# Nanobody variants against a bacterial DUF86 domain-containing protein

The target is a bacterial DUF86 domain-containing protein: MPDLEIIEKRIASFIEDLQNLKKYQNVTAEDIKKDKDILWILERGIYLLIQNLLDMLAHIVSADFNEKWDSYSDINEILVKHSMITEEDKMVLNQMAGFRNRLSHEYLSLDTNVLINIINNRLTDFSKFLLIIKNYCNL

The starting nanobody, numbered sequentially along its chain: QWQLVESGGGLVQAGGSLRLSCTASGFTFRSYDMGWYRQTAGNEREWVAFISSTGRTTYADSVKGRFTISRDNAKNTVYLQMNSLKPEDTAVYYCAAIDIERVKQSWGQGTPVTVSS

The predicted pose of the binder on its target:
């Protein structure tokens, strides 16, 4: 059984961060050109959402599935194996993990248009995974 | 090396239809988000339509109900069906491939669309 107190605390933080990012839906490259602080907010906000999501899933795997893992890719494979997520969900989570890794590397040249795409078109993926976790934990 | 090639542009009368195609050379096409953008002279590229790697679609308000984006992963192709075209739809249309995992976006060369009144 996962520690529901930890999961609930992480869910609350996740919801808050997701709501803050939704304020930037319809952001354009021109908006970011005019105010670089927007870039920092969006990069940090997305980083925190992905980290929090992957950590909640890792906690569930460790608590309930009793399987060893070395990476988030391993976590996502285990989640498919135990039918908590689909192969399509795994593809999306691996995209998220890759994106997070790119954000954390020094001197990495990021295409800002990818960030804009996530904010404008992919935030519902986070809502979907939140629901998956809440349903699994009966929350 | 990714290459994106748009086709299907041309001259059409208002109220008419065009179907744009964008073919990618690359074996990871299935994992990419795809989009259509358009650009008029002196302006920045404007987003038109989006289709995720899992097939979810969104549209700019100016084209909702008239344009449909779709993808055929077996052919490495994304389509834009443009119906009820208006003179304000006149632009160069660009296909974009978005690699979220690697944080990279690639563009095609563009295909011009002219809608006459």
């Amino acid at each position: 059984m996962p520690d529901l107190e930890i999961i609930e605390k992480r869910i609350a933080s996740f919801i808050e961060d997701l709501q803050n990012l939704k304020k930037y839906q319809n952001v354009t490259a021109e908006d970011i050109k005019k105010d670089k602080d927007i870039l920092w907010i969006l990069e940090r906000g997305i980083y925190l959402l992905i980290q929090n999501l992957l950590d909640m899933l890792a906690h569930i795997v460790s608590a309930d599935f009793n399987e060893k893992w070395d990476s988030y890719s391993d976590i996502n494979e285990i989640l498919v194996k135990h039918s908590m997520i689909t192969e399509e969900d795994k593809m999306v989570l691996n995209q998220m993990a890759g994106f997070r890794n790119r954000l954390s590397h020094e001197y990495l040249s990021l295409d800002t248009n990818v960030l804009i795409n996530i904010i404008n078109n992919r935030l519902t993926d986070f809502s979907k995974f939140l629901l998956i976790i809440k349903n699994y934990c009966n929350l | 090396q990714w290459q994106l090639v748009e086709s299907g542009g041309g001259l059409v009368q208002a109220g008419g239809s065009l179907r744009l195609s964008c073919t990618a050379s690359g074996f990871t096409f299935r994992s990419y988000d795809m989009g259509w953008y358009r650009q008029t002279a002196g302006n920045e590229r404007e987003w038109v339509a989006f289709i995720s790697s899992t097939g979810r679609t969104t549209y700019a308000d100016s084209v909702k109900g008239r344009f449909t984006i779709s993808r055929d992963n077996a052919k490495n192709t994304v389509y834009l069906q443009m119906n009820s075209l208006k003179p304000e739809d006149t632009a160069v249309y660009y296909c974009a491939a978005i690699d979220i995992e690697r944080v990279k976006q690639s563009w095609g060369q563009g295909t011009p669309v002219t809608v006459s009144s």

All structures and effects on binding here are computed, and none has been tested by experiment.

## CDR3 around target V114

The first mutant, I98T+V103I, is a poorer predicted binder than the starting design, which serves as the reference. In the binder's CDR3, I98 rests against target V114 and N117, while V103 sits among target F99, R102, L110 and V114 and shares a backbone hydrogen bond with target D111. The mutant cannot be placed reliably, so its contacts are unknown. Threonine's polarity or isoleucine's extra bulk could each disturb this largely hydrophobic patch.

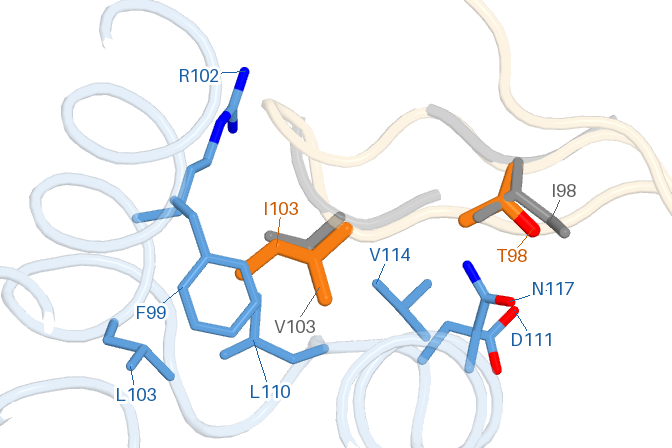
I98T+V103I near target F99, L110, V114 and N117, with old side chains in gray, new ones in orange and target residues in blue. These views use one predicted model apiece and draw its polar contacts as dashes; the text follows the consensus of the predictions, so the two can differ.

K104R gives a predicted loss. Binder K104 only grazes target S109, D111 and V114, and the arginine version has no dependable bound structure. The positive charge is retained, and such light contacts do not explain the result.

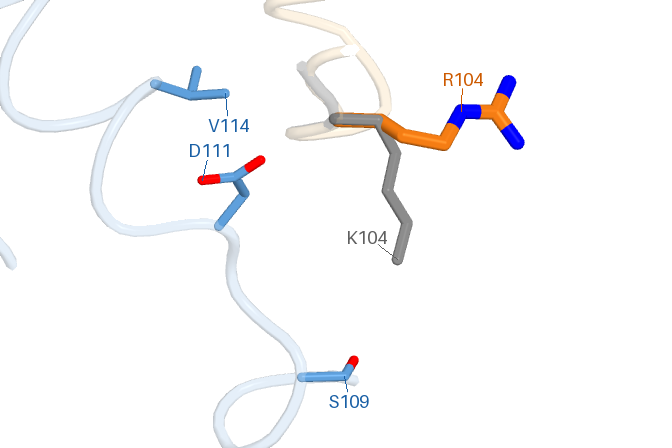
K104R beside target S109, D111 and V114.

With I98L, predicted affinity decreases. Leucine matches isoleucine in size and hydrophobicity but branches farther from the backbone. Its placement is uncertain, though the loss suggests that the surface formed by target V114 and N117 is sensitive to side-chain shape.

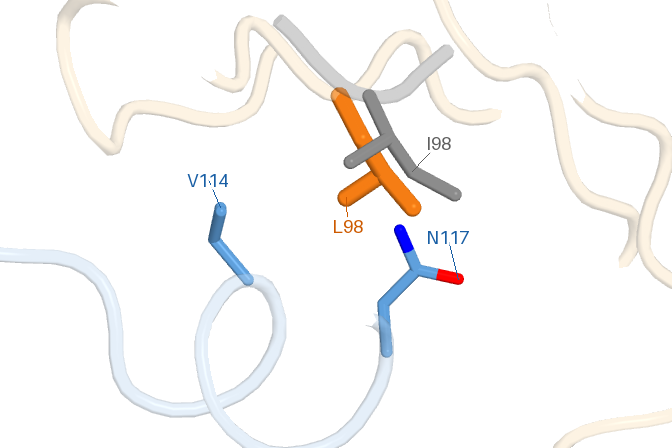
I98L with target V114 and N117.

## CDR2 beside target R122

R56S is computed to be favorable. Binder R56 forms a salt bridge with target D125 but also lies close to the positively charged target R122. Serine makes no persistent target contact in this mutant, so relief from charge repulsion plausibly outweighs the lost salt bridge. R56S is carried forward in the new reference.

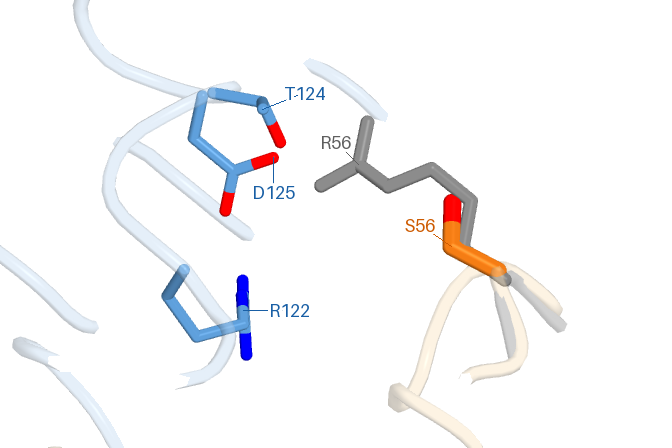
R56S near target R122, T124 and D125.

## CDR3 and CDR1 around target Q95 and F99

E101D+Q105K brings a large predicted loss. In the reference, the backbone of binder E101 hydrogen-bonds to that of target F99, and the backbone of binder Q105 bonds to target D111. One edit shortens an acidic side chain and the other adds a positive charge. With no reliable model of the complex, this mutant cannot separate their effects.

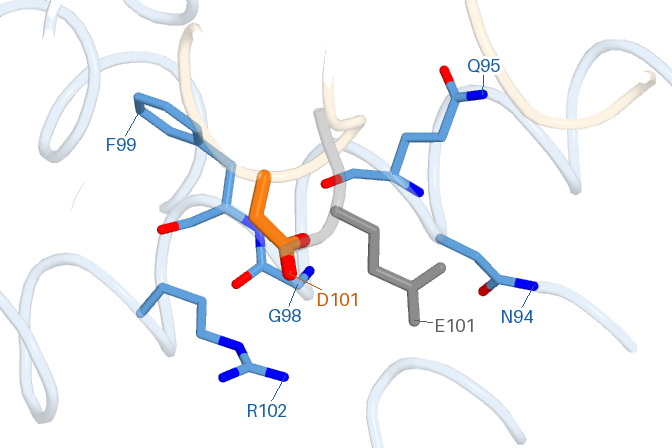
E101D, with the mutant overlaid on the reference pose, near target Q95, G98, F99 and R102.

The predicted effect of V103M is negative. Binder V103 fits a compact, branched side chain among target F99, R102, L110 and V114. Methionine is also hydrophobic, but it may be too long or too flexible for that space; where it would sit is unresolved.

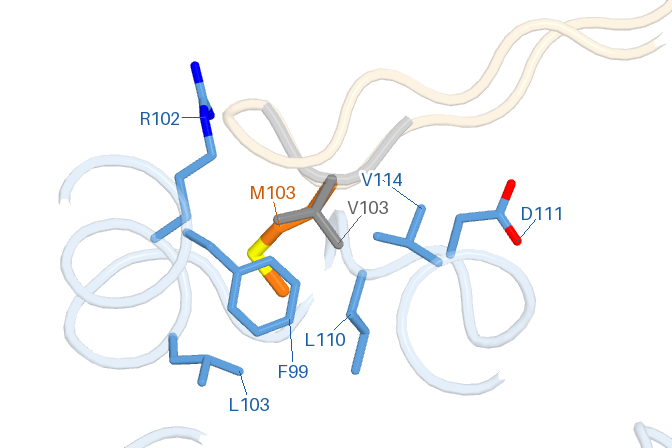
V103M among target F99, R102, L110 and V114.

S31E+V103L is a far poorer predicted binder. Binder S31, in CDR1, hydrogen-bonds through its backbone to target Q95, and glutamate adds bulk and charge there. Leucine enlarges the side chain facing target F99 and L110. No trustworthy pose emerges, and although crowding at binder position 103 would agree with V103M, either edit could be responsible.

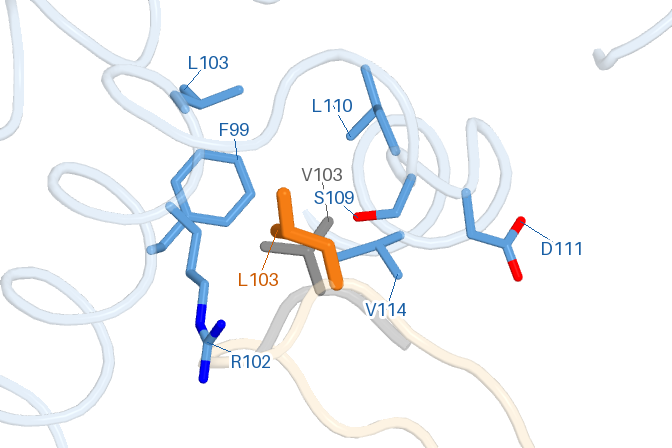
V103L with target F99, R102, L110 and V114.

E101D alone sharply decreases predicted affinity, so this edit can produce a large loss without Q105K. The reference bond from binder E101 to target F99 uses backbone atoms, which aspartate also has, and the mutant's contacts cannot be assigned. The shorter side chain may alter the loop's preferred shape, but the contacts themselves offer no explanation.

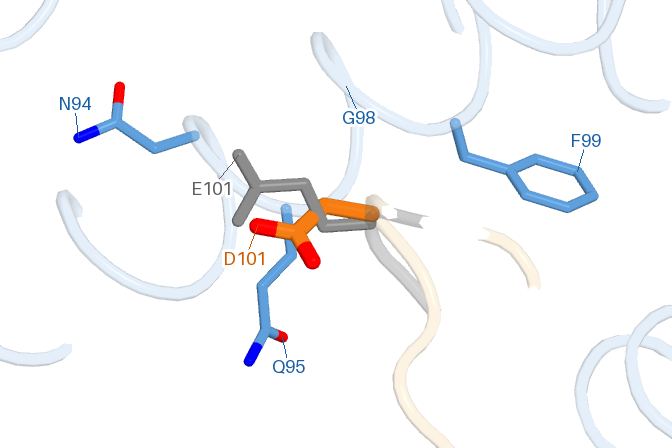
E101D beside target N94, Q95, G98 and F99.

I100L is computed to be strongly unfavorable. Binder I100 nestles among target Q95, F99, I118 and R122, where hydrophobic groups and the carbon stems of polar residues can enclose it. The leucine mutant finds no convincing placement. Because volume is essentially unchanged, the position of the branch probably matters.

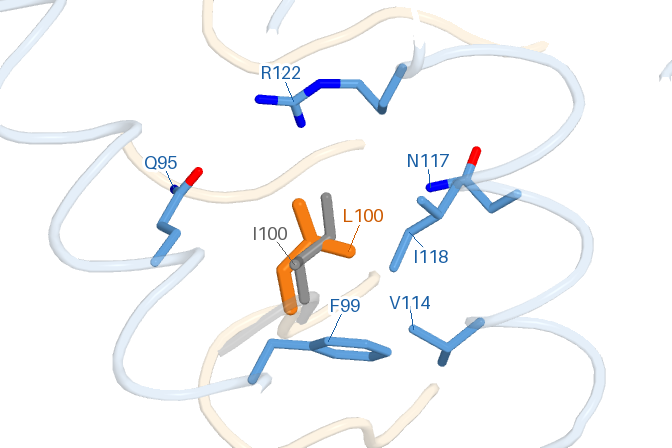
I100L among target Q95, F99, I118 and R122.

For D33A+V103K, the predicted loss is large. Binder D33 hydrogen-bonds to target N117 and forms a salt bridge with target R122, neither of which an alanine side chain can do. Lysine meanwhile brings a charge to the hydrophobic site of binder V103. Both edits are plausible causes, and the modeled complex is too uncertain to distinguish them. The reference still carries only R56S.

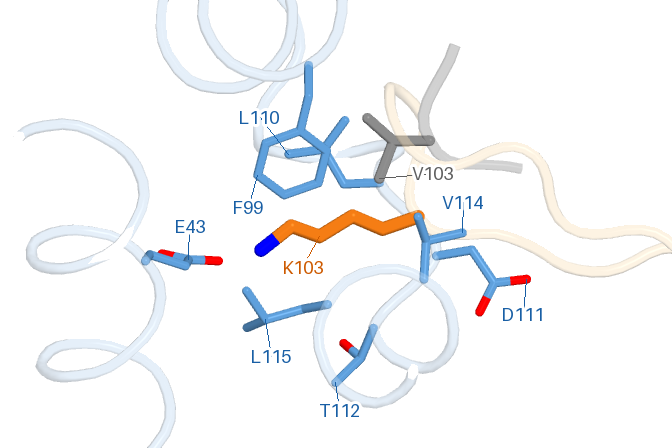
V103K, with the mutant overlaid on the reference pose, near target F99, L110, D111 and V114.

## CDR2 and the framework around target N121

T58N gives a predicted gain. Binder T58 hydrogen-bonds to target N121, and asparagine keeps the same partner. Its longer amide side chain may offer better geometry, although the unchanged contact does not account for the gain. The reference becomes R56S+T58N.

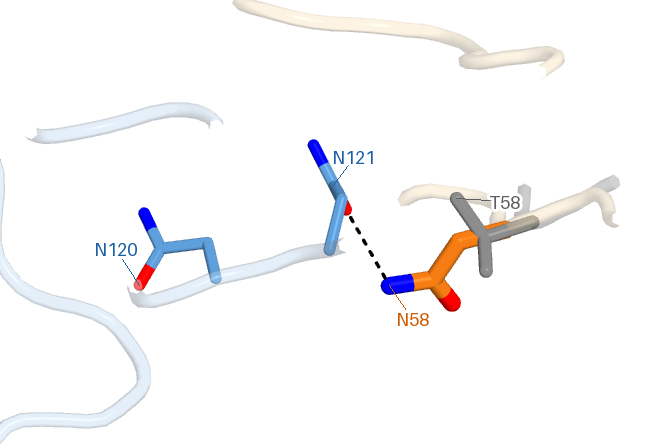
T58N beside target N120 and N121.

With F50L+Q105T, predicted affinity increases greatly. Binder F50 spreads across target N117, N121 and R122, whereas the smaller leucine touches only N121 of these. Binder T105 keeps the backbone hydrogen bond to target D111 and adds a bond from its hydroxyl group.

Contacts also shift elsewhere. In the binder's framework, E44 now lies against target A29 and K33, and E46 against target T28, while the hydrogen bonds from binder N58 to target N121 and from binder V103 to the backbone of target D111 disappear. This suggests that the nanobody settles at a somewhat different angle, though the mutant does not show which edit causes it. Both edits join the reference.

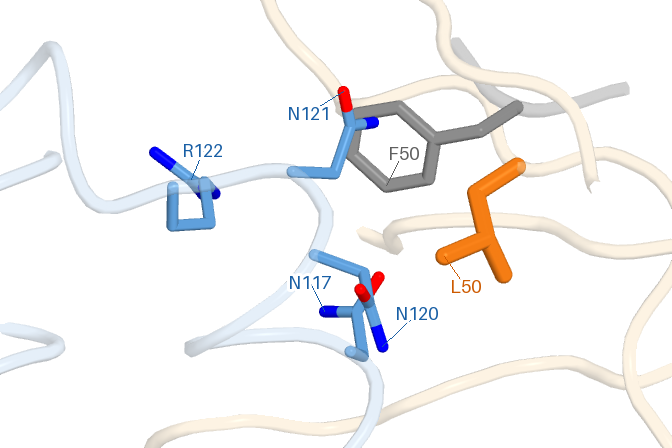
F50L with target N117, N120, N121 and R122.

Reversing one of those edits with L50F has a negative predicted effect. Phenylalanine again covers target N117, N121 and R122. Binder N58 regains its bond to target N121, and binder Y37 and T105 hydrogen-bond to target N113, yet the framework packing against target T28, A29 and K33 is lost. Since binder T105 is retained, this isolates a benefit of leucine, perhaps because it lets the framework approach the target.

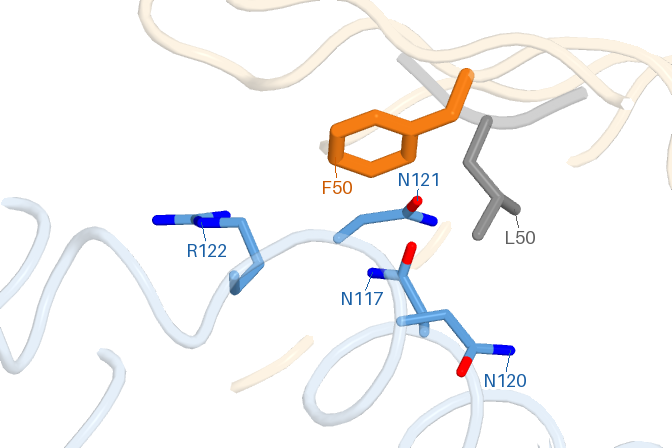
L50F near target N117, N120, N121 and R122.

L50K is computed to be unfavorable. Lysine trades leucine's contact with target N121 for packing against target N117 and a hydrogen bond to target N120. Binder Y37 gains a bond to target N113, and binder I100 reaches target V114 and I118. However, binder E44 leaves target A29, and binder E46 loses both its contact with target T28 and its bond to the backbone of target A29. As with phenylalanine, the new contacts appear not to repay those the framework gives up.

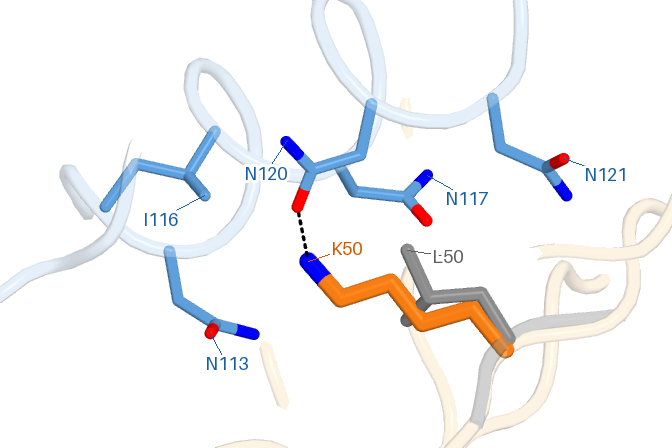
L50K beside target N117, N120 and N121.

L50F+I100L produces a large predicted loss. Phenylalanine brings the same contact changes as it does alone, including the loss of framework packing. At binder position 100, leucine touches target I118 in place of target Q95, F99 and R122. The loss is greater than for L50F alone, which agrees with the earlier I100L result and points to a preference for isoleucine.

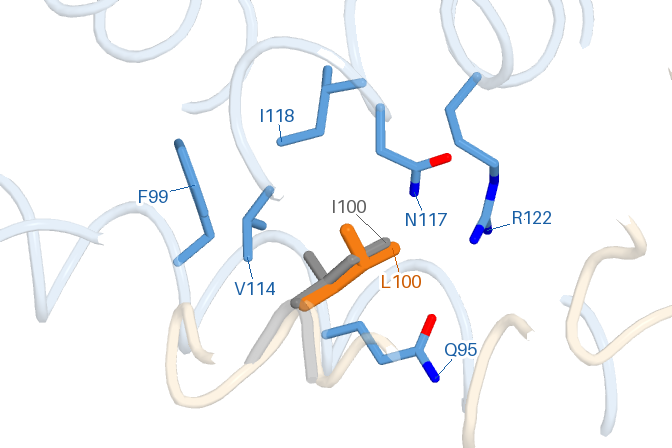
I100L with target Q95, F99, I118 and R122.

## CDR3 along target F99, D111 and V114

The predicted effect of D99G+I100V is strongly negative. Binder D99 makes only glancing contact with target V114, but glycine could loosen the loop that presents binder I100 to target Q95, F99 and R122. Valine keeps isoleucine's branching while filling less space. The mutant has no reliable pose, and the two contributions remain unseparated.

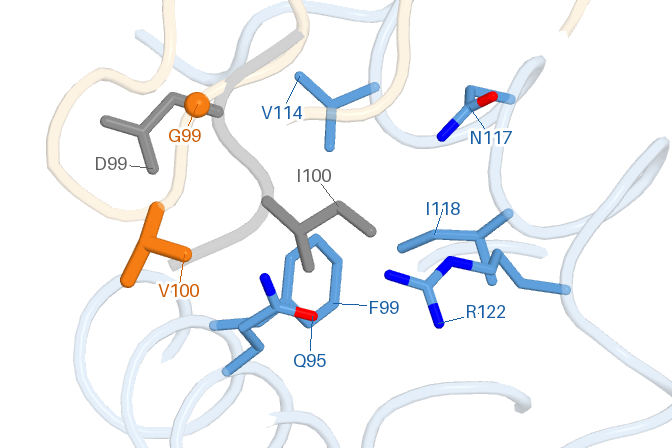
D99G+I100V, with the mutant overlaid on the reference pose, near target Q95, F99, V114 and R122.

I98L, now made in the current reference, decreases predicted affinity. Leucine still meets target V114 and N117, binder L50 gains contact with target N117, and binder N58 bonds to target N121. In the framework, binder E44 parts from target A29, and binder E46 loses its packing against target T28 and its bond to the backbone of target A29. A small change of shape in CDR3 may therefore shift the seating of the whole nanobody.

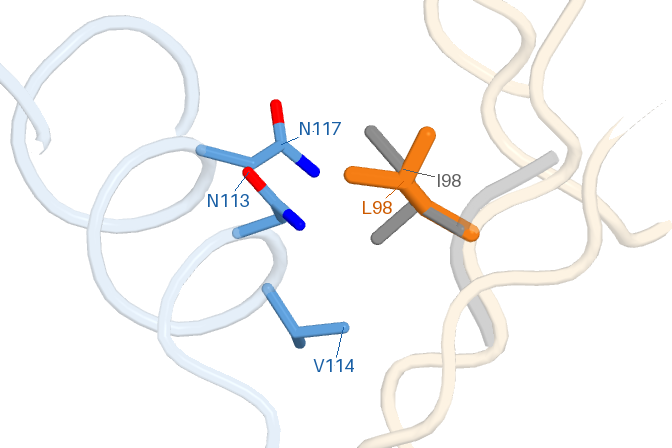
I98L beside target N113, V114 and N117.

R102W+T105H is a much poorer predicted binder. Binder R102 only brushes the target's own R102, while binder T105 bonds to target D111 through both backbone and side chain. Tryptophan removes a like charge but adds a bulky ring, and histidine replaces the small hydroxyl-bearing side chain. The complex cannot be modeled with confidence, so the loss cannot be assigned to either edit.

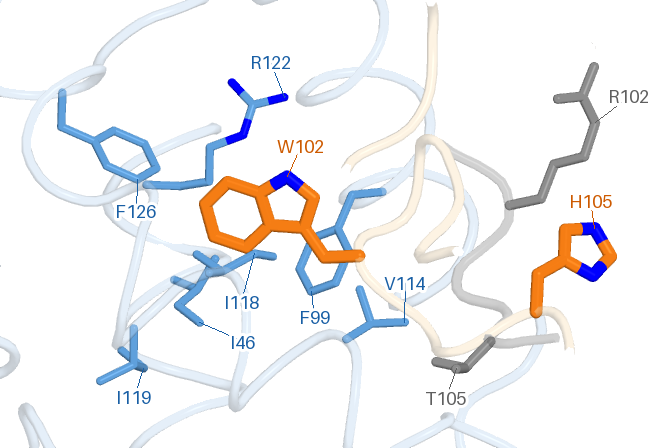
R102W+T105H, with the mutant overlaid on the reference pose, shown with target F99, V114, I118 and R122.

## The whole interface

The best design overall carries F50L+R56S+T58N+Q105T. It is a far better predicted binder than the start, and its interface is modeled with confidence.

Its sequence: QWQLVESGGGLVQAGGSLRLSCTASGFTFRSYDMGWYRQTAGNEREWVALISSTGSTNYADSVKGRFTISRDNAKNTVYLQMNSLKPEDTAVYYCAAIDIERVKTSWGQGTPVTVSS

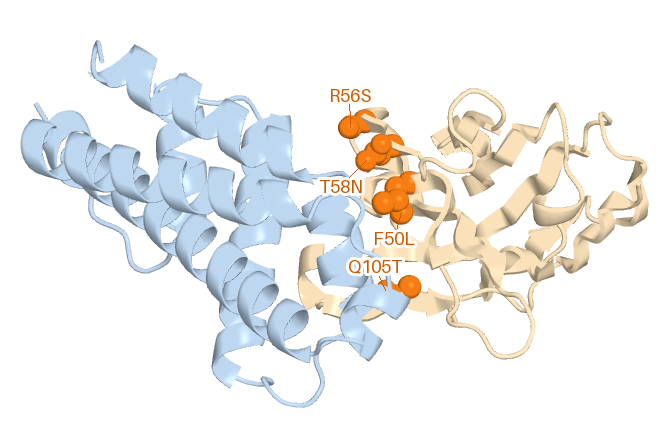
The whole complex, with the target in pale blue, the binder in pale orange and the side chains of F50L+R56S+T58N+Q105T as orange spheres.

The predictions favor a CDR3 with closely fitted, beta-branched hydrophobic side chains: I98 against target V114 and N117, I100 against target Q95, F99 and R122, and V103 against target F99, R102, L110 and V114. They also prefer glutamate to aspartate at binder position 101. Polar contacts surround this core, with the backbone of binder S31 bonding to target Q95, binder D33 pairing with target R122, and binder T105 bonding to target D111, although none of these binder positions is edited alone against a reference.

In CDR2, the predictions favor leucine at position 50, a small neutral serine at 56 and asparagine at 58. In the best design, binder L50 and S56 meet target N121, and binder N58 bonds to the backbone of target N120. The framework appears to matter too: binder E44 forms a salt bridge with target K33, binder E46 lies against target T28 and A29, and binder W47 rests on target I116 and N120.

The predictions disfavor arginine at binder position 56 beside target R122, phenylalanine or lysine at 50, leucine at 98 or 100, and probably anything larger than valine at 103. Edits that add central contacts while giving up the framework's hold on target T28 and A29 consistently lower predicted affinity.